Biochemist: The target is an ImmA/IrrE family metallo-endopeptidase from Bifidobacterium.

Target sequence: MNDATLTSWSKTLGVRVEERRLAGDRCGLYYDPLRLIIIDERLAGFQRRCTLCHELIHAHTRQAPRPRMRQL

Starting nanobody, numbered sequentially: EVQLVESGGGLVQTGDSLRLSCAASGSGYEYIIMAWFRQAPGKQRELVARVDLDGSTVYADFAKVRFTISRDTAKQTVYLQMSSLRPEDTAVYYCAVFDQYGAYWGQGTQVTVSS

Predicted starting complex, target first:
């Protein structure tokens, strides 16, 4: 799934995406009450897209945050 | 376990000010985001304001001019200064804090603004 598709999906769901440094090896978080995805700012390329896709699935299903561990 | 204690609510008149406080206690680490939400009878809960760990803030449109959120990270406390209160601000106000594991909520404090 490419960046344009992921951006369109976030807009359709009404979800904001922000990048911040997350603790440890955590890749992403989704906070449903805020409709907010946080992606670890250290991620790039394929890893970032996969993480964003994962968090968008949570936003779609309205699930609580699930930490995604990253192999570094 | 995270415990949240809200205070500062009450009955006030149009034009008054109130300051809400919420202290978080428990074994958690620093919260990434601290926020205030409100819910009026028969309405959905809505964000009032949030403050991030770096001090960045986001406000709902109705709050941008009249309300100020702040946090004291050392005390794990979040504040909401409400000014120029209107009857439509009548709601239960909920403190919320967000860490890497999830969201935690207070029990709510009633704010009632009379004409």
């Amino acid at each position: 799934m490419n960046d344009a598709t992921l951006t369109s999906w976030s807009k359709t769901l009404g979800v904001r995406v922000e990048e911040r440094r997350l603790a440890g090896d955590r890749c992403g978080l989704y906070y449903d009450p805020l409709r907010l995805i946080i992606i670890d700012e250290r991620l790039a390329g394929f890893q970032r897209r996969c993480t964003l896709c994962h968090e968008l699935i949570h936003a779609h299903t309205r699930q609580a945050p699930r930490p995604r561990m990253r192999q570094l | 376990e995270v415990q949240l204690v809200e205070s500062g609510g009450g009955l006030v008149q149009t034009g008054d000010s109130l300051r809400l406080s919420c202290a978080a206690s428990g074994s958690g680490y620093e919260y990434i985001i601290m926020a205030w939400f409100r819910q009026a009878p028969g309405k959905q809960r809505e964000l009032v304001a949030r403050v991030d760990l770096d001090g960045s803030t986001v406000y709902a449109d109705f709050a941008k001019v009249r309300f100020t959120i702040s946090r004291d990270t050392a005390k794990q406390t979040v504040y909401l200064q409400m000014s120029s209160l209107r009857p439509e601000d009548t709601a239960v106000y909920y403190c919320a804090v967000f860490d890497q594991y999830g969201a935690y909520w207070g029990q709510g404090t009633q704010v009632t603004v009379s004409s």

Structural biologist: All the structures and binding effects we discuss are computed, not measured in a laboratory.

Biochemist: What happens when the binder takes R50Y, Y101T and G102N together?

Structural biologist: Computed binding hardly moves, so the starting design remains our template, the best so far. In CDR2, R50 forms a salt bridge with target E18, but lies near the like-charged R16 and R20. Tyrosine gives up both attraction and repulsion, keeps contact with target L34 and adds L36, so the effects may cancel. The CDR3 replacements involve only marginal contacts.

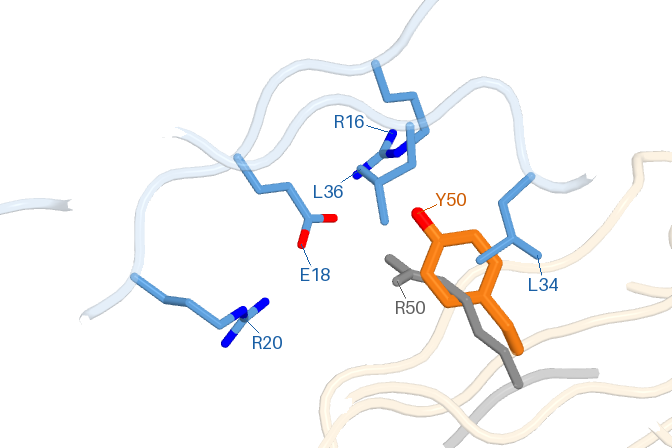
R50Y is shown with target R16, E18, R20, L34 and L36, the old side chain in gray, the new in orange and target residues in blue. Only one of the repeated predictions is pictured each time, with dashes for its possible hydrogen bonds; the text goes by what most predictions agree on, which may be fewer bonds.

Biochemist: What about D99N in CDR3?

Structural biologist: The modelled interface is about as good as before, and the template stays. Both residues hydrogen-bond to target Y31 through their backbone, which plausibly makes the charge dispensable.

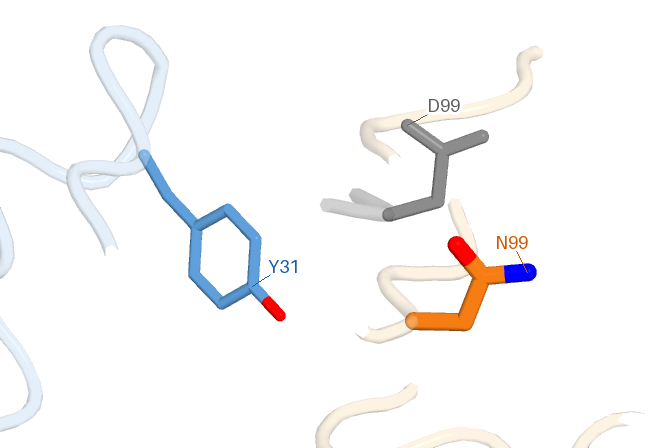
D99N is shown beside target Y31.

Biochemist: And R50S with D52K and Y101V?

Structural biologist: No real change is predicted, so these are not kept. Binder D52, in CDR2, pairs with target R20 while sitting near the acidic E18. Lysine there bridges to E18 instead, as S50 gives that bridge up, so the positive charge may simply have moved to another useful spot. V101 loses a faint touch on target R26.

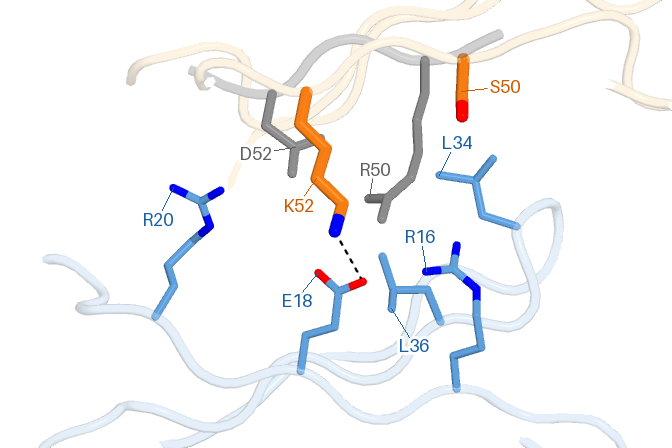
R50S and D52K are shown with target R16, E18, R20, L34 and L36.

Biochemist: How does R50N do alone?

Structural biologist: It is predicted to weaken binding, and R50 stays. Asparagine still rests against target L34, but the E18 bridge is gone, as is binder L47's contact with L34. Losing the bridge may be the cost, although the R50Y variant, with its accompanying replacements, tolerates that.

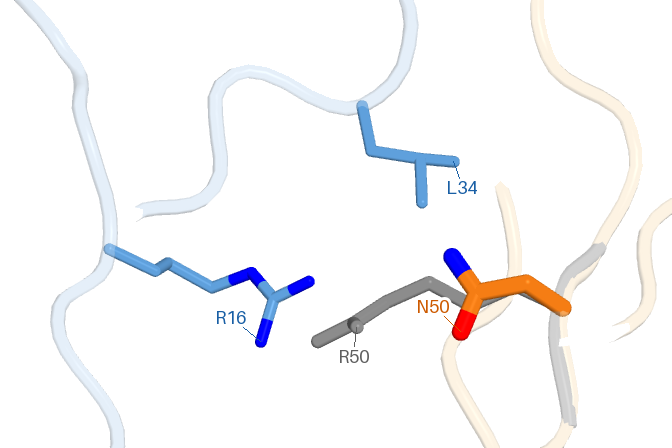
R50N is shown near target R16 and L34, with the old binder overlaid on the new pose.

Biochemist: What do I32L, Q100Y and Y101D do?

Structural biologist: The modelled interface improves, and this variant becomes the template. In CDR3, Q100 lies against target R26, whereas tyrosine spreads over L22, A23, R26 and L29 and hydrogen-bonds to the backbone of A23. A broad ring with a polar tip suits that partly hydrophobic patch. Binder L32, in CDR1, only grazes the target, and D101 has no lasting contact. That points to Y100, but the replacements arrive together, so the credit is uncertain.

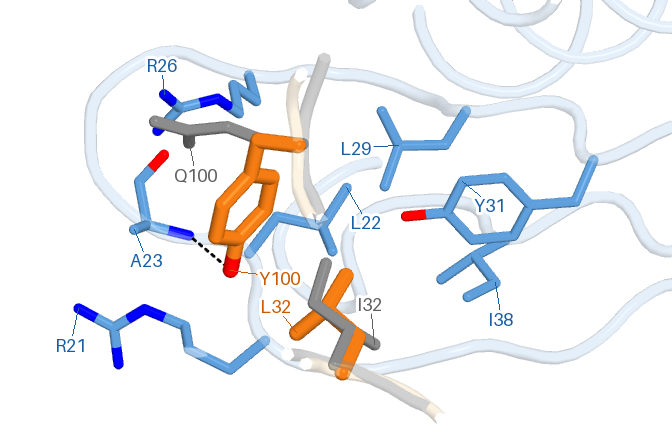
Q100Y and I32L are shown with target L22, A23, R26, L29, Y31 and I38.

Biochemist: What does D54Q in CDR2 change?

Structural biologist: Computed binding stays about level, and the template keeps D54. Its salt bridge with target R20 dwindles to a glancing contact with glutamine, suggesting that this charge pair contributes little.

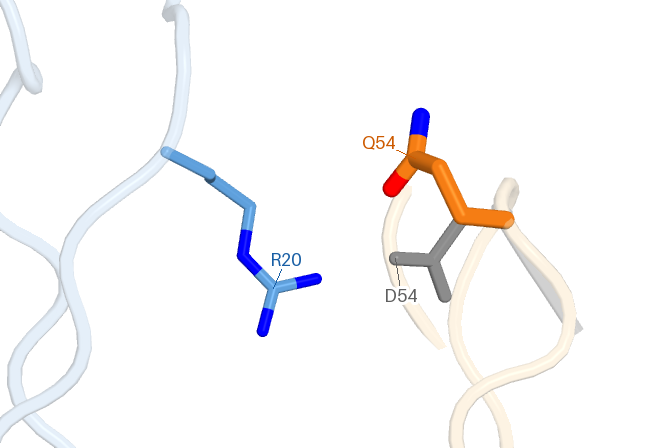
D54Q is shown beside target R20.

Biochemist: How about L32Q, I33Y and F98L?

Structural biologist: That variant is far less likely to bind, by the model, and is dropped. In the template, I33 in CDR1 and F98 in CDR3 both press against target Y31 and L34, with F98 also covering P33. Reshaping both could spoil this hydrophobic fit, but the variant has no reliable placement from which to judge.

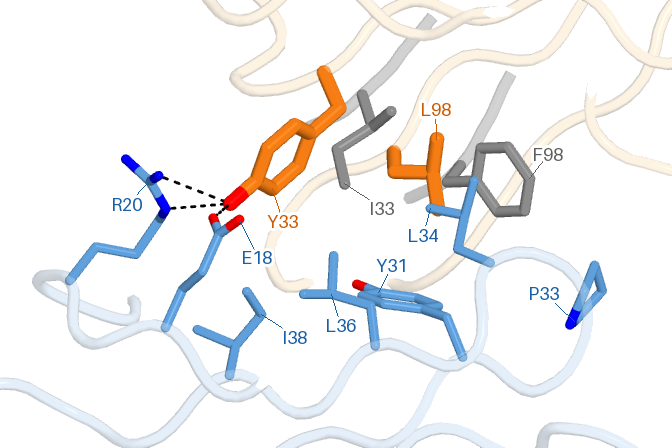
I33Y and F98L are shown with target residues including Y31, P33 and L34.

Biochemist: And R50H, D101Y and G102Y?

Structural biologist: The result is a large predicted loss, so the template stands. Histidine is shorter than arginine and mostly neutral, a poor partner for target E18, while the tyrosines add bulk to CDR3 where contact was slight at most. The model cannot settle on a binding arrangement, so the cause remains open.

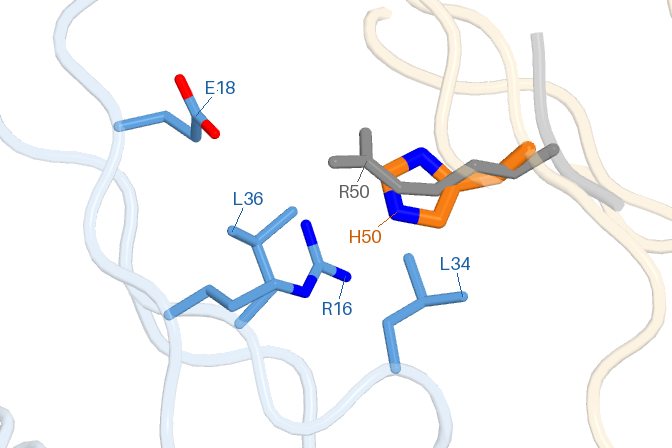
R50H is shown with target R16, E18, L34 and L36.

Biochemist: What does F98L do by itself?

Structural biologist: Computed binding goes down sharply, and F98 is retained. Leucine still meets target Y31 and L34 but no longer reaches P33. Proline rings pack well against aromatic faces, so hydrophobicity alone seems insufficient here. This replacement could also account for much of the predicted loss when it accompanies L32Q and I33Y.

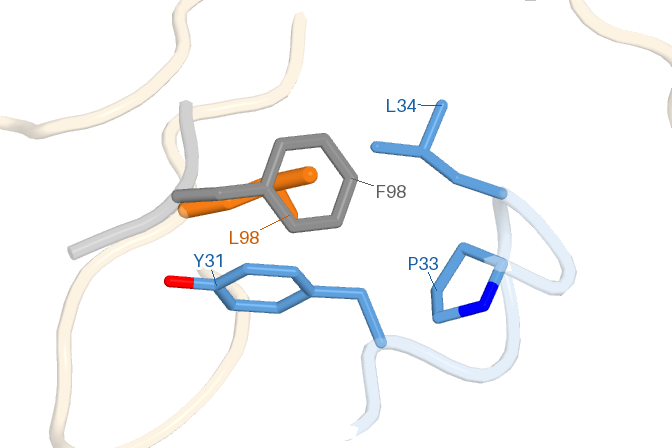
F98L is shown with target Y31, P33 and L34.

Biochemist: What comes of D99T?

Structural biologist: It is predicted to strengthen binding and enters the template. The backbone hydrogen bond to target Y31 is unchanged, so the contacts don't explain it. Removing the charge is probably not enough, since asparagine makes no difference. Branched threonine might favor a suitable backbone shape.

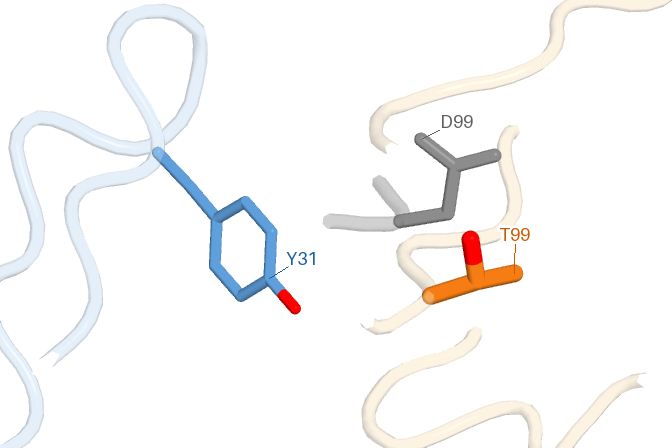
D99T is shown beside target Y31.

Biochemist: Now take binder Y31L with I33T and T99N.

Structural biologist: The modelled interface deteriorates badly, and none is adopted. The binder's own Y31, in CDR1, has no consistent target contact. I33T puts a smaller, polar residue where isoleucine meets target Y31 and L34, and T99N removes the favored threonine. Either could hurt, but no dependable pose emerges, and the effects can't be separated.

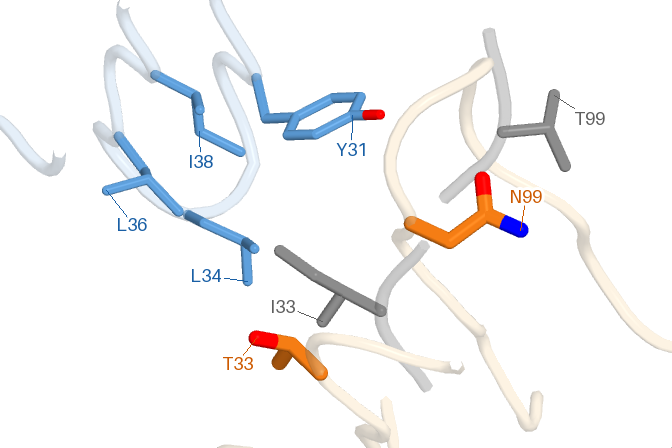
I33T and T99N are shown with target Y31, L34, L36 and I38.

Biochemist: And Y29D in the binder's CDR1?

Structural biologist: Predicted binding is essentially unchanged, as is the template. Neither residue makes sustained contact with the target, which is probably why such different chemistry is tolerated.

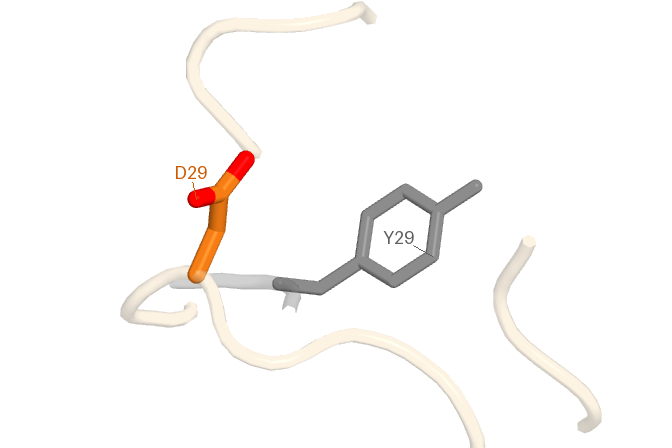
Y29D is shown, with no target residue near enough to draw.

Biochemist: What about L32D, D52Y and Y100K?

Structural biologist: Together they are predicted to weaken binding greatly, and they are set aside. The binder shifts on the target. D32 gains hydrogen bonds to target Y31 and the A23 backbone, and Y52 trades the R20 salt bridge for a hydrogen bond to E18. But K100 only skims R26, L29 and Y31, giving up the tyrosine's broad packing and its bond to A23. The new polar contacts may not repay that, though no single replacement can be blamed.

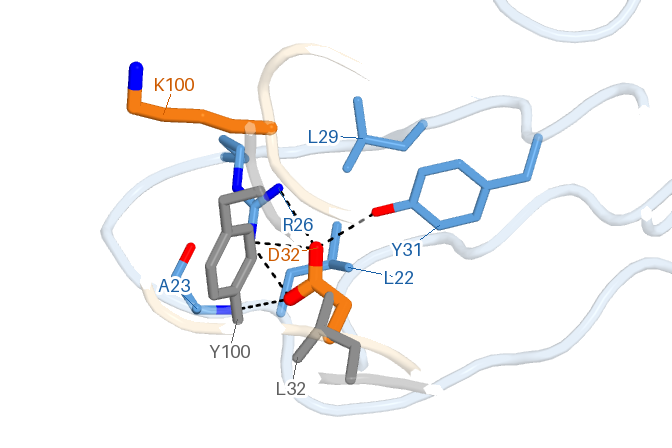
Y100K and L32D are shown with target L22, A23, R26, L29 and Y31.

Biochemist: How does R50W fare?

Structural biologist: Computed binding goes down steeply, so arginine stays. Tryptophan lies against target R16, L34 and L36, but the E18 salt bridge disappears, along with binder L47's contact with L34. Both lone replacements of R50 lose those contacts and score a predicted loss, and the bulky ring may fit awkwardly as well.

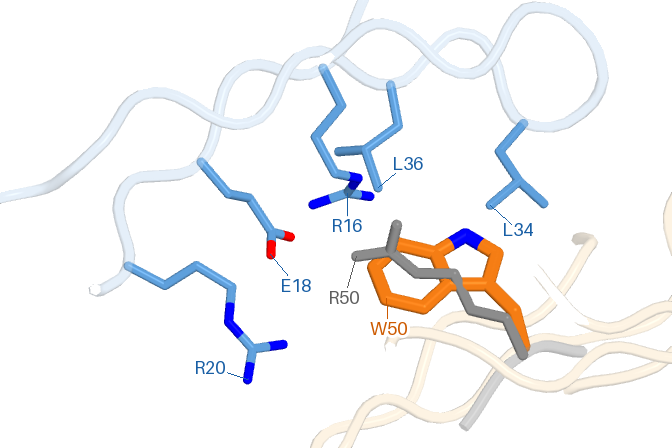
R50W is shown with target R16, E18, R20, L34 and L36.

Biochemist: What is the effect of I33V?

Structural biologist: It brings a large predicted loss and is not kept. Valine, one carbon shorter, holds on to target L34 but loses target Y31. The position seems to need isoleucine's full size and shape, which also fits the poor predictions for variants containing I33T or I33Y.

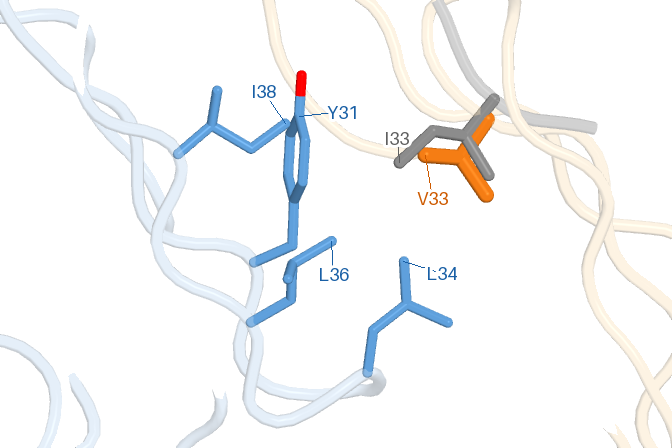
I33V is shown with target Y31, L34, L36 and I38.

Biochemist: And D52E?

Structural biologist: By the model, the variant is less likely to bind, so D52 remains. Glutamate keeps the packing and salt bridge with target R20 and still sits near E18. The contacts offer no clear reason, though the longer side chain may be harder to accommodate.

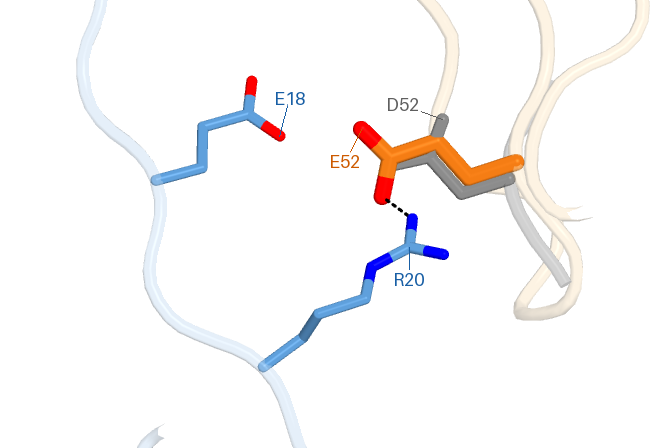
D52E is shown with target E18 and R20.

Biochemist: What does S56N in CDR2 do?

Structural biologist: Computed binding goes up, and N56 joins the template. Neither residue holds a contact with the target. Elsewhere, binder R50 is no longer close to the like-charged R20, but I33 loses its packing on target Y31, and L47 its packing on L34. Any benefit is probably indirect, and these changes don't establish its source.

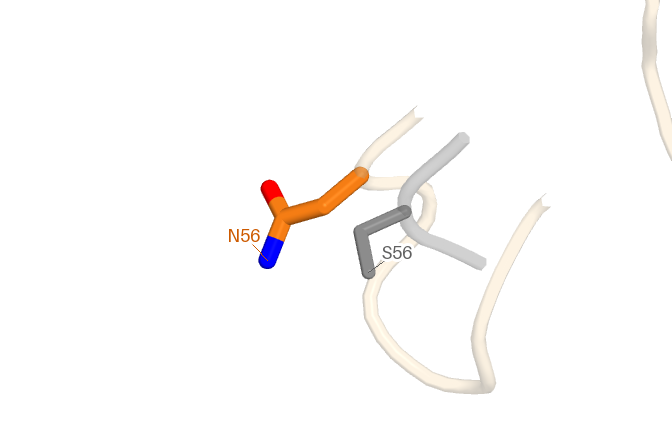
S56N is shown, with no target residue within drawing range.

Biochemist: Which design is best overall?

Structural biologist: The one carrying I32L, S56N, D99T, Q100Y and Y101D. It is far more likely to bind than the start, by the model, and its interface is predicted with confidence.

Final sequence: EVQLVESGGGLVQTGDSLRLSCAASGSGYEYLIMAWFRQAPGKQRELVARVDLDGNTVYADFAKVRFTISRDTAKQTVYLQMSSLRPEDTAVYYCAVFTYDGAYWGQGTQVTVSS

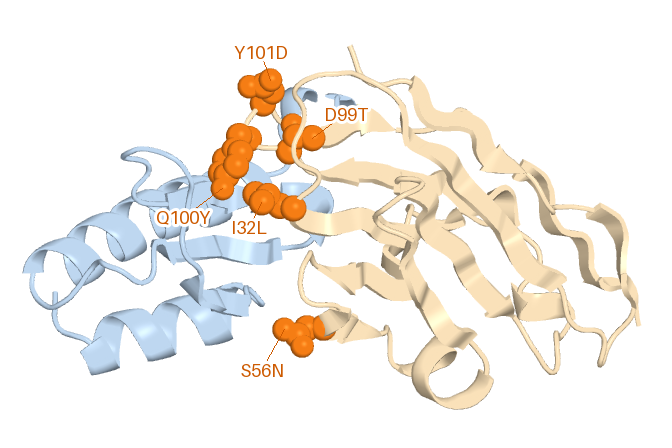
The final complex is shown with the target in pale blue, the binder in pale orange and side chains that differ from the start as orange spheres.

Biochemist: So what does this target want from a binder?

Structural biologist: The predictions favor close hydrophobic packing around target Y31, P33 and L34. Binder F98 spans that patch and appears to need its aromatic ring. I33 meets L34 and is best left as isoleucine, although its contact with target Y31 is absent in the final design. Framework F37 covers P33 and L34, and W105 covers P33, but neither is varied here.

In CDR3, the predictions favor threonine at 99, whose backbone bonds to target Y31, and a design with tyrosine at 100, covering target L22, A23, R26 and L29 and bonding to the A23 backbone. In CDR2, they favor arginine at 50, pairing with target E18 and resting on L34 and L36. They also prefer aspartate to glutamate at 52, even though its R20 bridge is missing from the final model, and asparagine to serine at 56, for unclear reasons.

Binder positions 29 and 54 each tolerate the replacement tried. The predictions argue against shrinking I33 or F98, against removing R50's charge with no other change, and against trading the packing of Y100 for polar contacts elsewhere.